Designing a minibinder against a Methanobrevibacter ATPase

An arginine sits on one of the target's helices, a single turn from an aspartate, so any binder approaching it meets both charges at once. The target is an AAA family ATPase from Methanobrevibacter, or possibly one domain of it.

Target sequence: MRIIGVSGLAGAGKSLVSEVATERGSIIVSMGDIIRKEAKKRNEPSKETAKTLRKEHGPYIVAELTIKEIKKIIAEGIDSDIIVEGIRSQDEVELFKEHFDNFIIVSIFANPKLRFERIKLRQREDDTTDYKVFAERDQNELGFGIGNVVSLSDKMIINESDIESCKKEIAKFLEECDI

Starting binder: GDDDDEYEDEDEERERMMRQIRILLRRLAELPASEDNSPPTRRLIRRLIRQILRLLRQLIEQQ

Predicted complex (target, then binder):
């Protein structure tokens, strides 16, 4: 059983990792879901809860709560791999590594033009995302430190060809890590 | 806020969970429903079923 963090910029294809992992029976733990659970307890919008939690407990509280959830899953005797979504900073990666000797971090990369085209194709209504809005989103995520996470990851999977080739590479990586 | 963009609304979360359940059911159906009763195959089947039940429980608790 391993704990595998997944990171990448919007439109890079992080969902392909989750899809392949799900086919293998992995458990997906989302840091965003941790915030929504806390927001429900507080009867607050998730955005407000995220701000409040970090104000009250520091910048790593969401990662700490996620670590607690992972430990609960492990204590239940579940032997599936655990995929962690939503890691945005190297400080969070290091916190996971402090708690789990079997933590690895995987990044998915694609160039900005491909990522923008994929995001546009997902817009079904008549609104298309402008490239300027897309680039601003990237700058915000880079401001969290995602660039360091991607650059320092244990494995980078380049998702610039067809979907099936990328899924095959992900599956090969997940099989290798079983050892 | 620095990290507001990743927090999807509840409808998108439900859609993601439903997609995961469909993936698990498809994978379960693709496994040899056949005569392969090997320990690795039985372990995989158990994992898939456990994960389906976990996701269903989460969907119900959101009501």
């Amino acid at each position: 059983m391993r704990i595998i963090g997944v990171s990448g910029l919007a439109g890079a294809g992080k969902s392909l990792v989750s899809e392949v992992a799900t086919e293998r029976g992995s458990i997906i733990v989302s840091m965003g879901d941790i915030i929504r659970k806390e927001a429900k307890k507080r009867n607050e919008p998730s955005k407000e809860t995220a701000k409040t939690l970090r104000k009250e407990h520091g910048p790593y509280i969401v990662a700490e709560l996620t670590i607690k959830e992972i430990k609960k899953i492990i204590a239940e005797g579940i032997d599936s791999d655990i995929i962690v979504e939503g890691i945005r900073s190297q400080d969070e990666v290091e916190l996971f590594k402090e708690h789990f000797d079997n933590f690895i971090i995987v990044s998915i990369f694609a160039n900005p033009k491909l990522r923008f085209e994929r995001i546009k194709l997902r817009q079904r209504e008549d609104d298309t995302t402008d490239y300027k809005v897309f680039a601003e989103r990237d700058q915000n995520e880079l401001g969290f430190g995602i660039g360091n996470v991607v650059s320092l990851s244990d494995k980078m999977i380049i998702n610039e060809s067809d979907i099936e080739s990328c899924k095959k590479e992900i599956a090969k990586f997940l099989e290798e890590c079983d050892i | 806020g620095d990290d507001d963009d990743e927090y999807e609304d509840e409808d998108e979360e439900r859609e993601r969970m439903m997609r995961q359940i469909r993936i698990l059911l498809r994978r379960l159906a693709e496994l040899p429903a056949s005569e392969d009763n090997s320990p690795p195959t039985r372990r995989l089947i158990r994992r898939l079923i456990r994960q389906i039940l976990r996701l269903l429980r989460q969907l119900i608790e959101q009501q």

The binder has 63 residues, with an acidic leading loop and two helices. Every structure and outcome here is a computed prediction, and none has been tested in the laboratory. Each round makes its mutations in the running best, which at first is the starting binder.

Round 1. Problem: What do Glu13Gly, Arg27Ser, Arg50Asn and Gln51Glu do together? Solution: The set is predicted to be harmless and is not kept. The shorter side chains at binder positions 13, 27 and 50 give up most of their contact with the target's Asp33, Arg36, Glu23 and Ile78. The binder shifts, however, and its Glu51 and Arg54 hydrogen-bond to the backbone of target Ile28, so gains may offset losses.

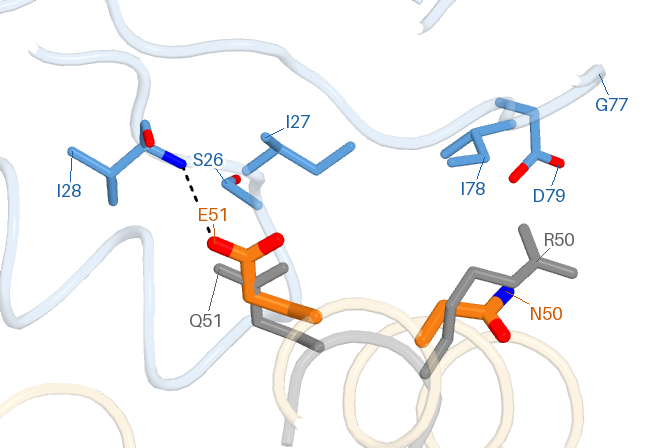
Gln51Glu and Arg50Asn near target Ile27, Ile28 and Ile78, with old side chains gray, new ones orange and target residues blue. The close-ups each come from a single predicted structure, whose polar contacts are dashed; a bond that most other predictions lack is treated as absent in the text.

Round 2. Problem: How does the binder fare with Asp3Met, Tyr7Glu, Leu24Trp and Gln51Tyr? Solution: It comes out behind in the prediction, and no reliable binding position emerges. Binder Tyr7 had rested on target Gly32 and Ile35, Leu24 on Thr22, and Gln51 on Ile27. Losing the ring at 7 or crowding the helices could be responsible, but the four mutations cannot be separated.

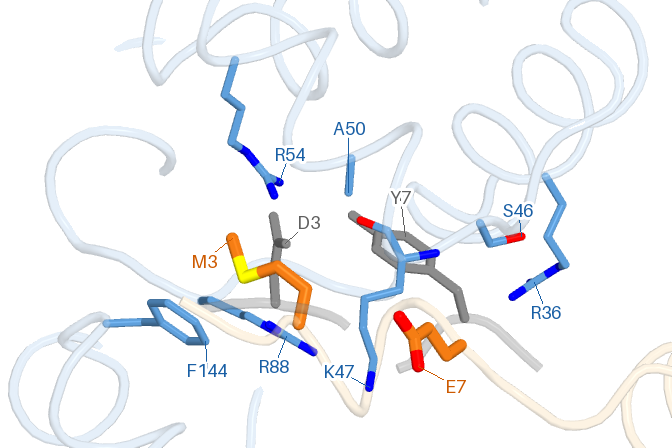
Asp3Met and Tyr7Glu, with target Arg36, Arg54, Arg88 and Phe144.

Round 3. Problem: What follows from Gln62Tyr, at the end of the second helix? Solution: The prediction is essentially level, and the running best stands. Where glutamine only grazes target Lys40, tyrosine lies against Arg36 and its backbone hydrogen-bonds to Lys40. Added contact does not always bring a better result.

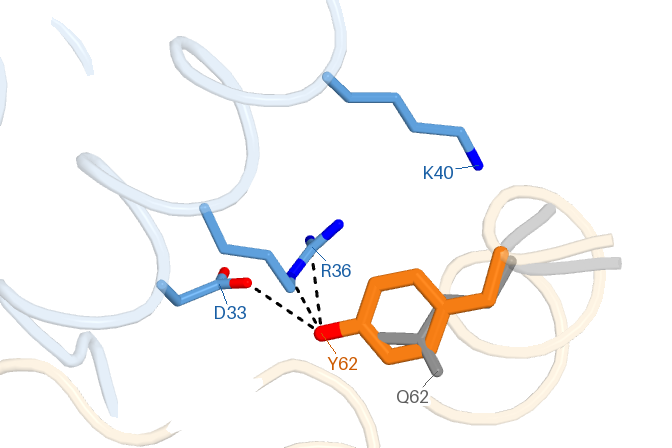
Gln62Tyr beside target Asp33, Arg36 and Lys40.

Round 4. Problem: What is the effect of Arg47His, in the second helix? Solution: This mutation is predicted to be harmful. The arginine forms a salt bridge with Asp79 in a target loop, and with histidine the binder cannot be placed with confidence. Histidine is shorter and mostly uncharged, which suggests that this site needs reach and positive charge.

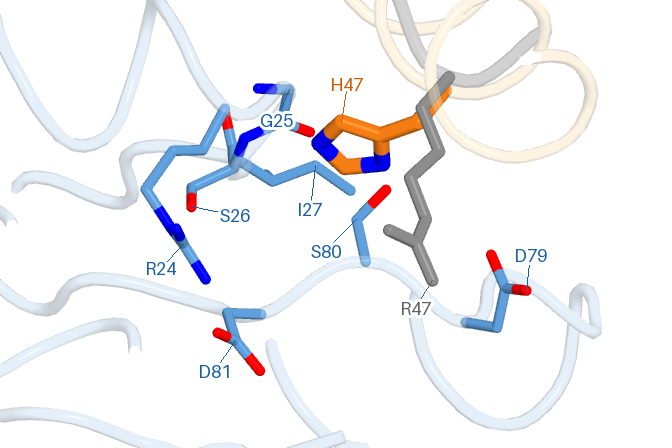
Arg47His laid onto the earlier design's pose, near target Gly25, Asp79 and Ser80.

Round 5. Problem: What happens with Glu13Met, in the first helix? Solution: The variant comes out ahead in the prediction and becomes the running best. The glutamate pairs with target Arg36 but also sits close to the like charge of Asp33. Methionine lies against both with no charge, so it plausibly removes repulsion while keeping the packing that glycine lost in round 1. The binder also shifts, and its Asp5 gains hydrogen bonds to target Gly32 and Arg36.

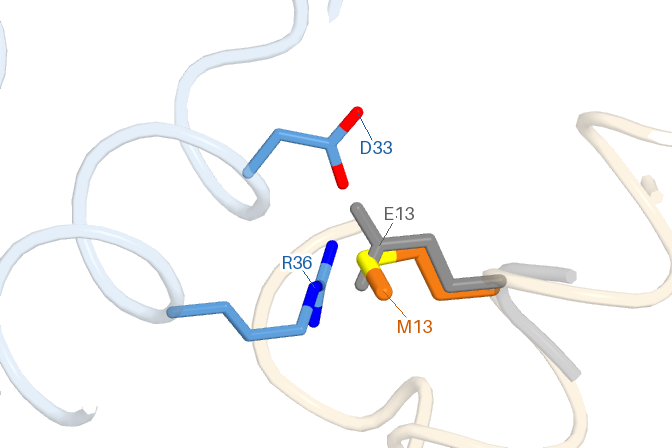
Glu13Met with target Asp33 and Arg36.

Round 6. Problem: How does Leu24Ala, further along that helix, compare? Solution: It comes out far ahead in the prediction and is carried forward. Leucine presses on target Thr22, which alanine hardly reaches. In the second helix, binder Leu48 now meets target Gly25, and Gln51 leaves Ile27 to pack against Thr22 and hydrogen-bond to its backbone. The smaller side chain probably lets the helices settle more closely, a reading consistent with the poor showing of the set containing Trp24.

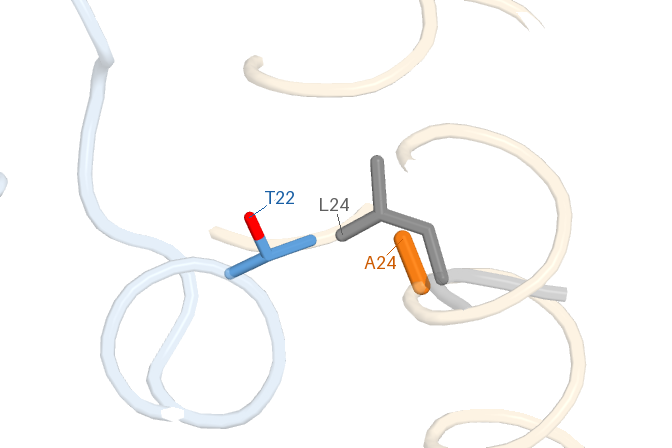
Leu24Ala opposite target Thr22.

Round 7. Problem: What does Gly1Ser do at the tip of the leading loop? Solution: It makes no real difference to the prediction and is not kept. Glycine has no lasting contact, and serine only brushes target Ala10 and Arg137.

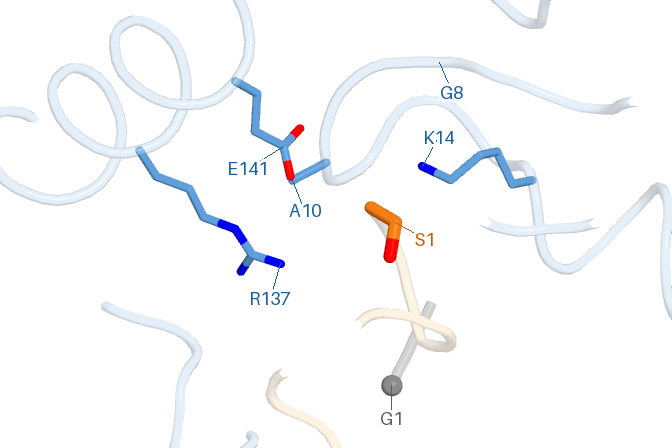
Gly1Ser, with the old binder laid onto the new pose, near target Ala10 and Arg137.

Round 8. Problem: What about Asp2Glu, next door? Solution: The longer acid is predicted to be harmless, and the running best is unchanged. Aspartate here hydrogen-bonds to the backbone of target Gly13, Lys14 and Ser15 and forms a salt bridge with Arg122. Glutamate bonds to the backbone of Gly11, Gly13 and Lys14, and merely packs against Arg122. Backbone NH groups in such glycine-rich loops commonly welcome negative charge, and either acid seems to serve.

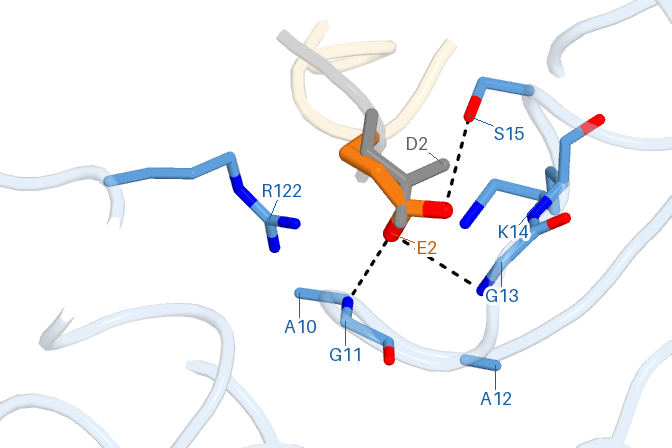
Asp2Glu with target Gly11 through Ser15 and Arg122.

Round 9. Problem: Where does Glu8Met, also in the leading loop, leave the design? Solution: It falls behind in the prediction. Like the former Glu13, binder Glu8 pairs with target Arg36 while lying near Asp33. Methionine keeps a backbone hydrogen bond to Arg36 but loses the salt bridge, and binder Arg16 switches from target Asp33 to Glu85. Here the attraction apparently outweighs the repulsion, so the same mutation can have opposite effects at two positions.

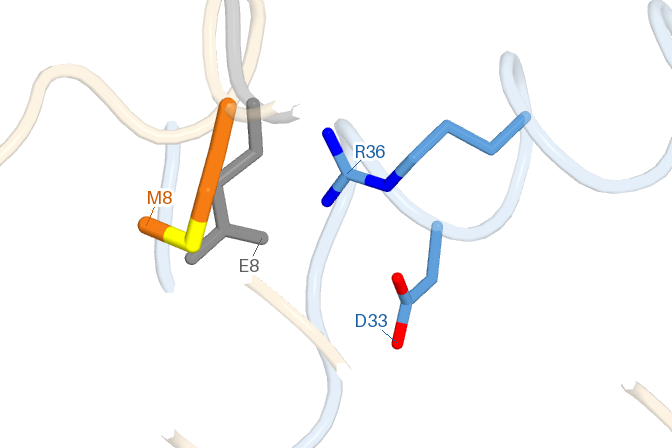
Glu8Met with target Asp33 and Arg36.

Round 10. Problem: How is Asp5Ser received? Solution: The prediction hardly moves, and aspartate stays. Binder Asp5 hydrogen-bonds to target Ser30, Met31 and Gly32 and forms a salt bridge with Arg36, but lies near the acids Asp33 and Glu85. Serine keeps only a backbone hydrogen bond to Arg36. Relief from repulsion may balance the lost bonds.

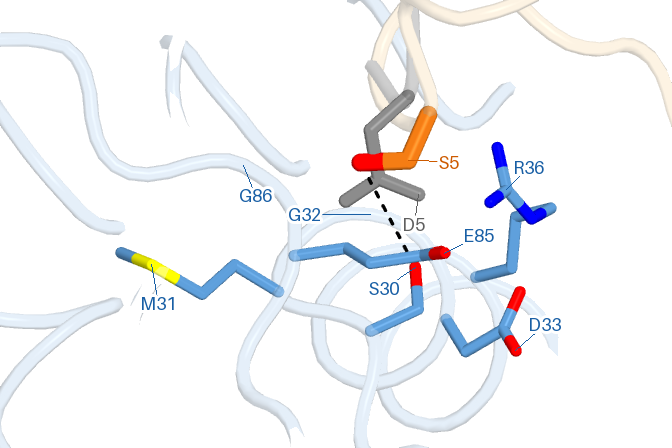
Asp5Ser among target Ser30, Gly32, Asp33, Arg36 and Glu85.

Round 11. Problem: What comes of combining Gly1Ser, Glu6Trp, Glu10Asn and Gln51Val? Solution: The set is predicted to be helpful, and all four mutations enter the running best. Binder Glu6 had touched target Ile35 and formed salt bridges with Arg54 and Arg88. Tryptophan nestles against target Met31, Ile35, Val62, Gly86 and Arg88, and hydrogen-bonds to the Gly86 backbone. Binder Val51 keeps contact with target Gly25 but loses glutamine's hydrogen bonds, while Ser1 and Asn10 make little or no contact. A large ring suits that largely nonpolar patch, although no variant tests Trp6 alone.

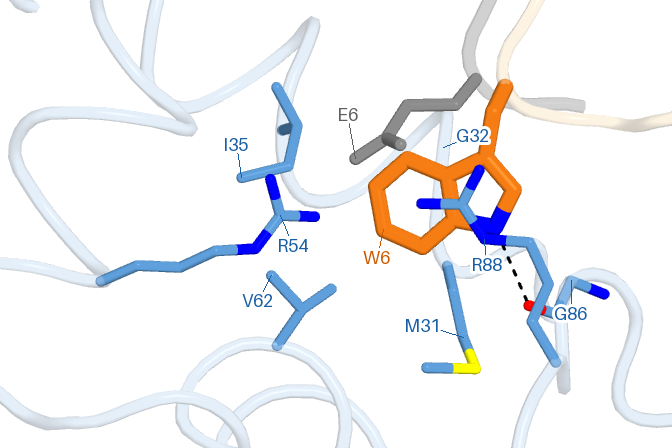
Glu6Trp among target Met31, Ile35, Val62, Gly86 and Arg88.

Round 12. Problem: What does Asp2Glu do in this new setting? Solution: Again it is predicted to be harmless and is not kept. Aspartate now only skims target Gly11, Ser15 and Arg122, and glutamate's hydrogen bond to Ser15 brings no clear benefit.

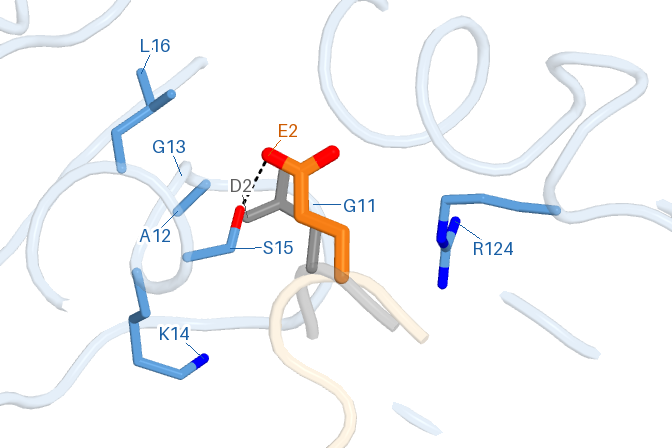
Asp2Glu near target Gly11, Lys14 and Ser15.

Round 13. Problem: How does Gln62Leu turn out? Solution: It draws level in the prediction, so glutamine stays. Glutamine makes glancing contact with target Lys37 and Lys40, whereas leucine hydrogen-bonds to Lys40 through its backbone. With tyrosine also tolerated earlier, this side chain seems to matter little.

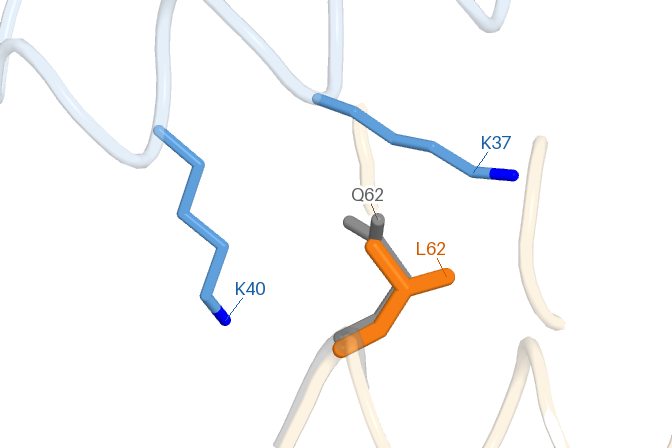
Gln62Leu beside target Lys37 and Lys40.

Round 14. Problem: What is the joint effect of Ala24Leu, Arg26Gln, Leu44Gly and Arg46Gln? Solution: The set is predicted to be very harmful, leaving no dependable binding position. It restores the bulk at binder position 24, removes Leu44 from against target Arg24, and takes away the charge with which Arg46 pairs with target Asp79. Binder Arg26 had only brushed target Glu19. Round 6 makes Leu24 a suspect, but glycine can also weaken a helix, and the blame cannot be divided.

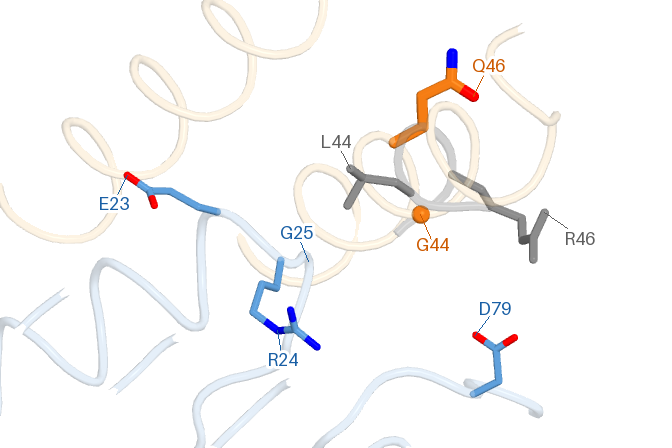
Leu44Gly and Arg46Gln laid onto the earlier design's pose, near target Arg24 and Asp79.

Round 15. Problem: How do Asp3Asn, Arg46Leu, Arg47Tyr and Arg54Leu fare as a group? Solution: They come out far behind in the prediction. Binder position 3 loses its hydrogen bonds to target Gly11 and Lys14. The second helix loses its salt bridges from positions 46 and 47 to target Asp79, and from 54 to Glu69, although Tyr47 still hydrogen-bonds to Asp79. Binder Tyr7 also lets go of target Glu141. The lost charges are a likely cause, in keeping with round 4, but no single mutation is isolated.

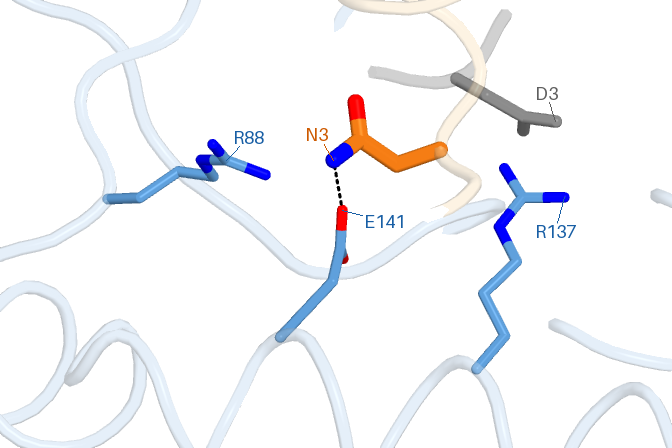
Asp3Asn, with the old binder laid onto the new pose, near target Arg88, Arg137 and Glu141.

Round 16. Problem: What does Gln58Glu do in the second helix? Solution: It is predicted to be harmless and is not adopted. Glutamine has no consistent partner, and glutamate forms a salt bridge with target Lys37. Surface ion pairs compete with water, which may be why this one adds so little.

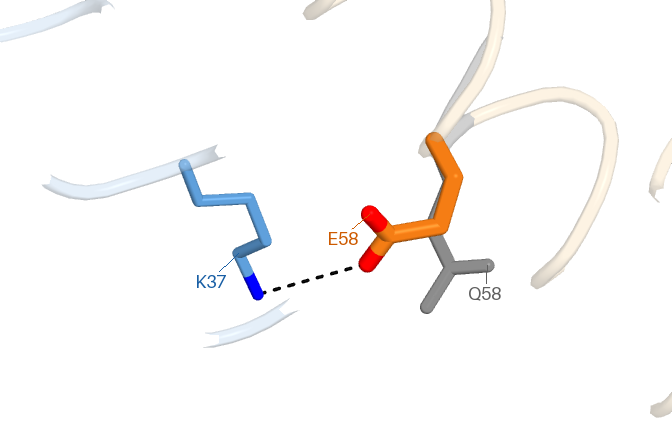
Gln58Glu with target Lys37.

Round 17. Problem: What results from Glu8His? Solution: The prediction puts it behind the running best. Histidine loses glutamate's salt bridge and backbone hydrogen bond to target Arg36 and finds no stable partner. Binder Asp5 also loses its backbone bond to Arg36, and Tyr7 its contacts with target Arg137 and Glu141. Since methionine also fell behind, the acid at position 8 probably helps hold the loop in place.

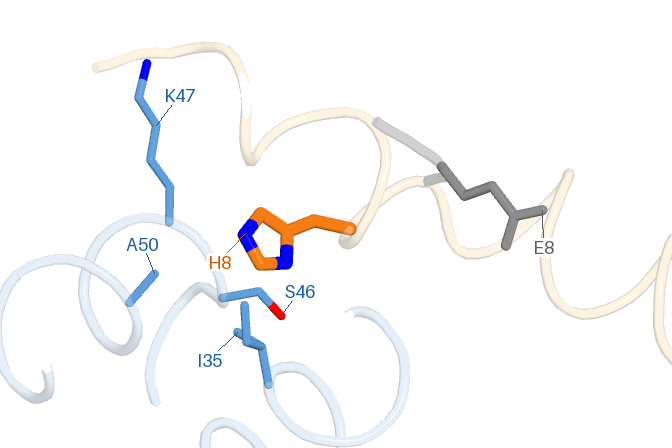
Glu8His, with the old binder laid onto the new pose, near target Ile35, Ser46, Lys47 and Ala50.

The best design overall is that of round 11, carrying Gly1Ser, Glu6Trp, Glu10Asn, Glu13Met, Leu24Ala and Gln51Val. It comes out far ahead of the starting binder in the prediction, with a confidently modelled interface.

Final binder: SDDDDWYEDNDEMRERMMRQIRIALRRLAELPASEDNSPPTRRLIRRLIRVILRLLRQLIEQQ

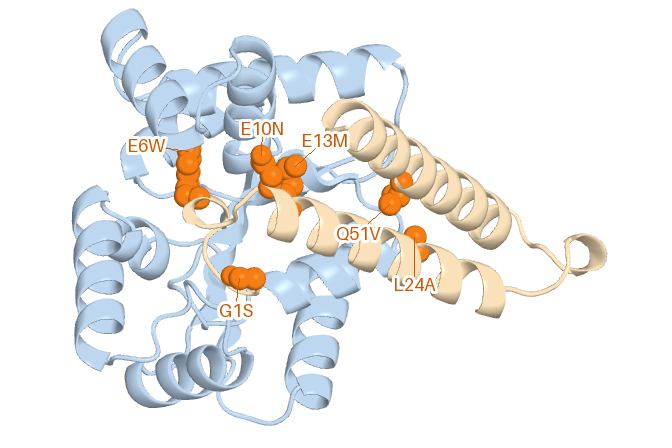
The whole final complex, with the target pale blue, the binder pale orange and side chains that differ from the start as orange spheres.

What, then, does this target want? Around its Asp33 and Arg36, the predictions favor an acid at binder position 8 and an uncharged, packing side chain such as methionine at 13. Opposite target Thr22, they favor a small residue at 24, the largest gain from a single mutation. Along the second helix they favor positive charge, most clearly Arg47 facing target Asp79. Binder Arg46 at the same aspartate and Arg54 at target Glu69 have support only from grouped mutations. The same caution applies in the leading loop, to Asp3 against the target's glycine-rich loop, Trp6 on the patch around Met31 and Ile35, and Tyr7 against Arg137 and Glu141.

Binder positions 1, 2, 5, 58 and 62 tolerate the replacements tried. The predictions argue against bulk at 24, an acid at 13, losing the acid at 8, and stripping the second helix of the arginines that face the target's acids.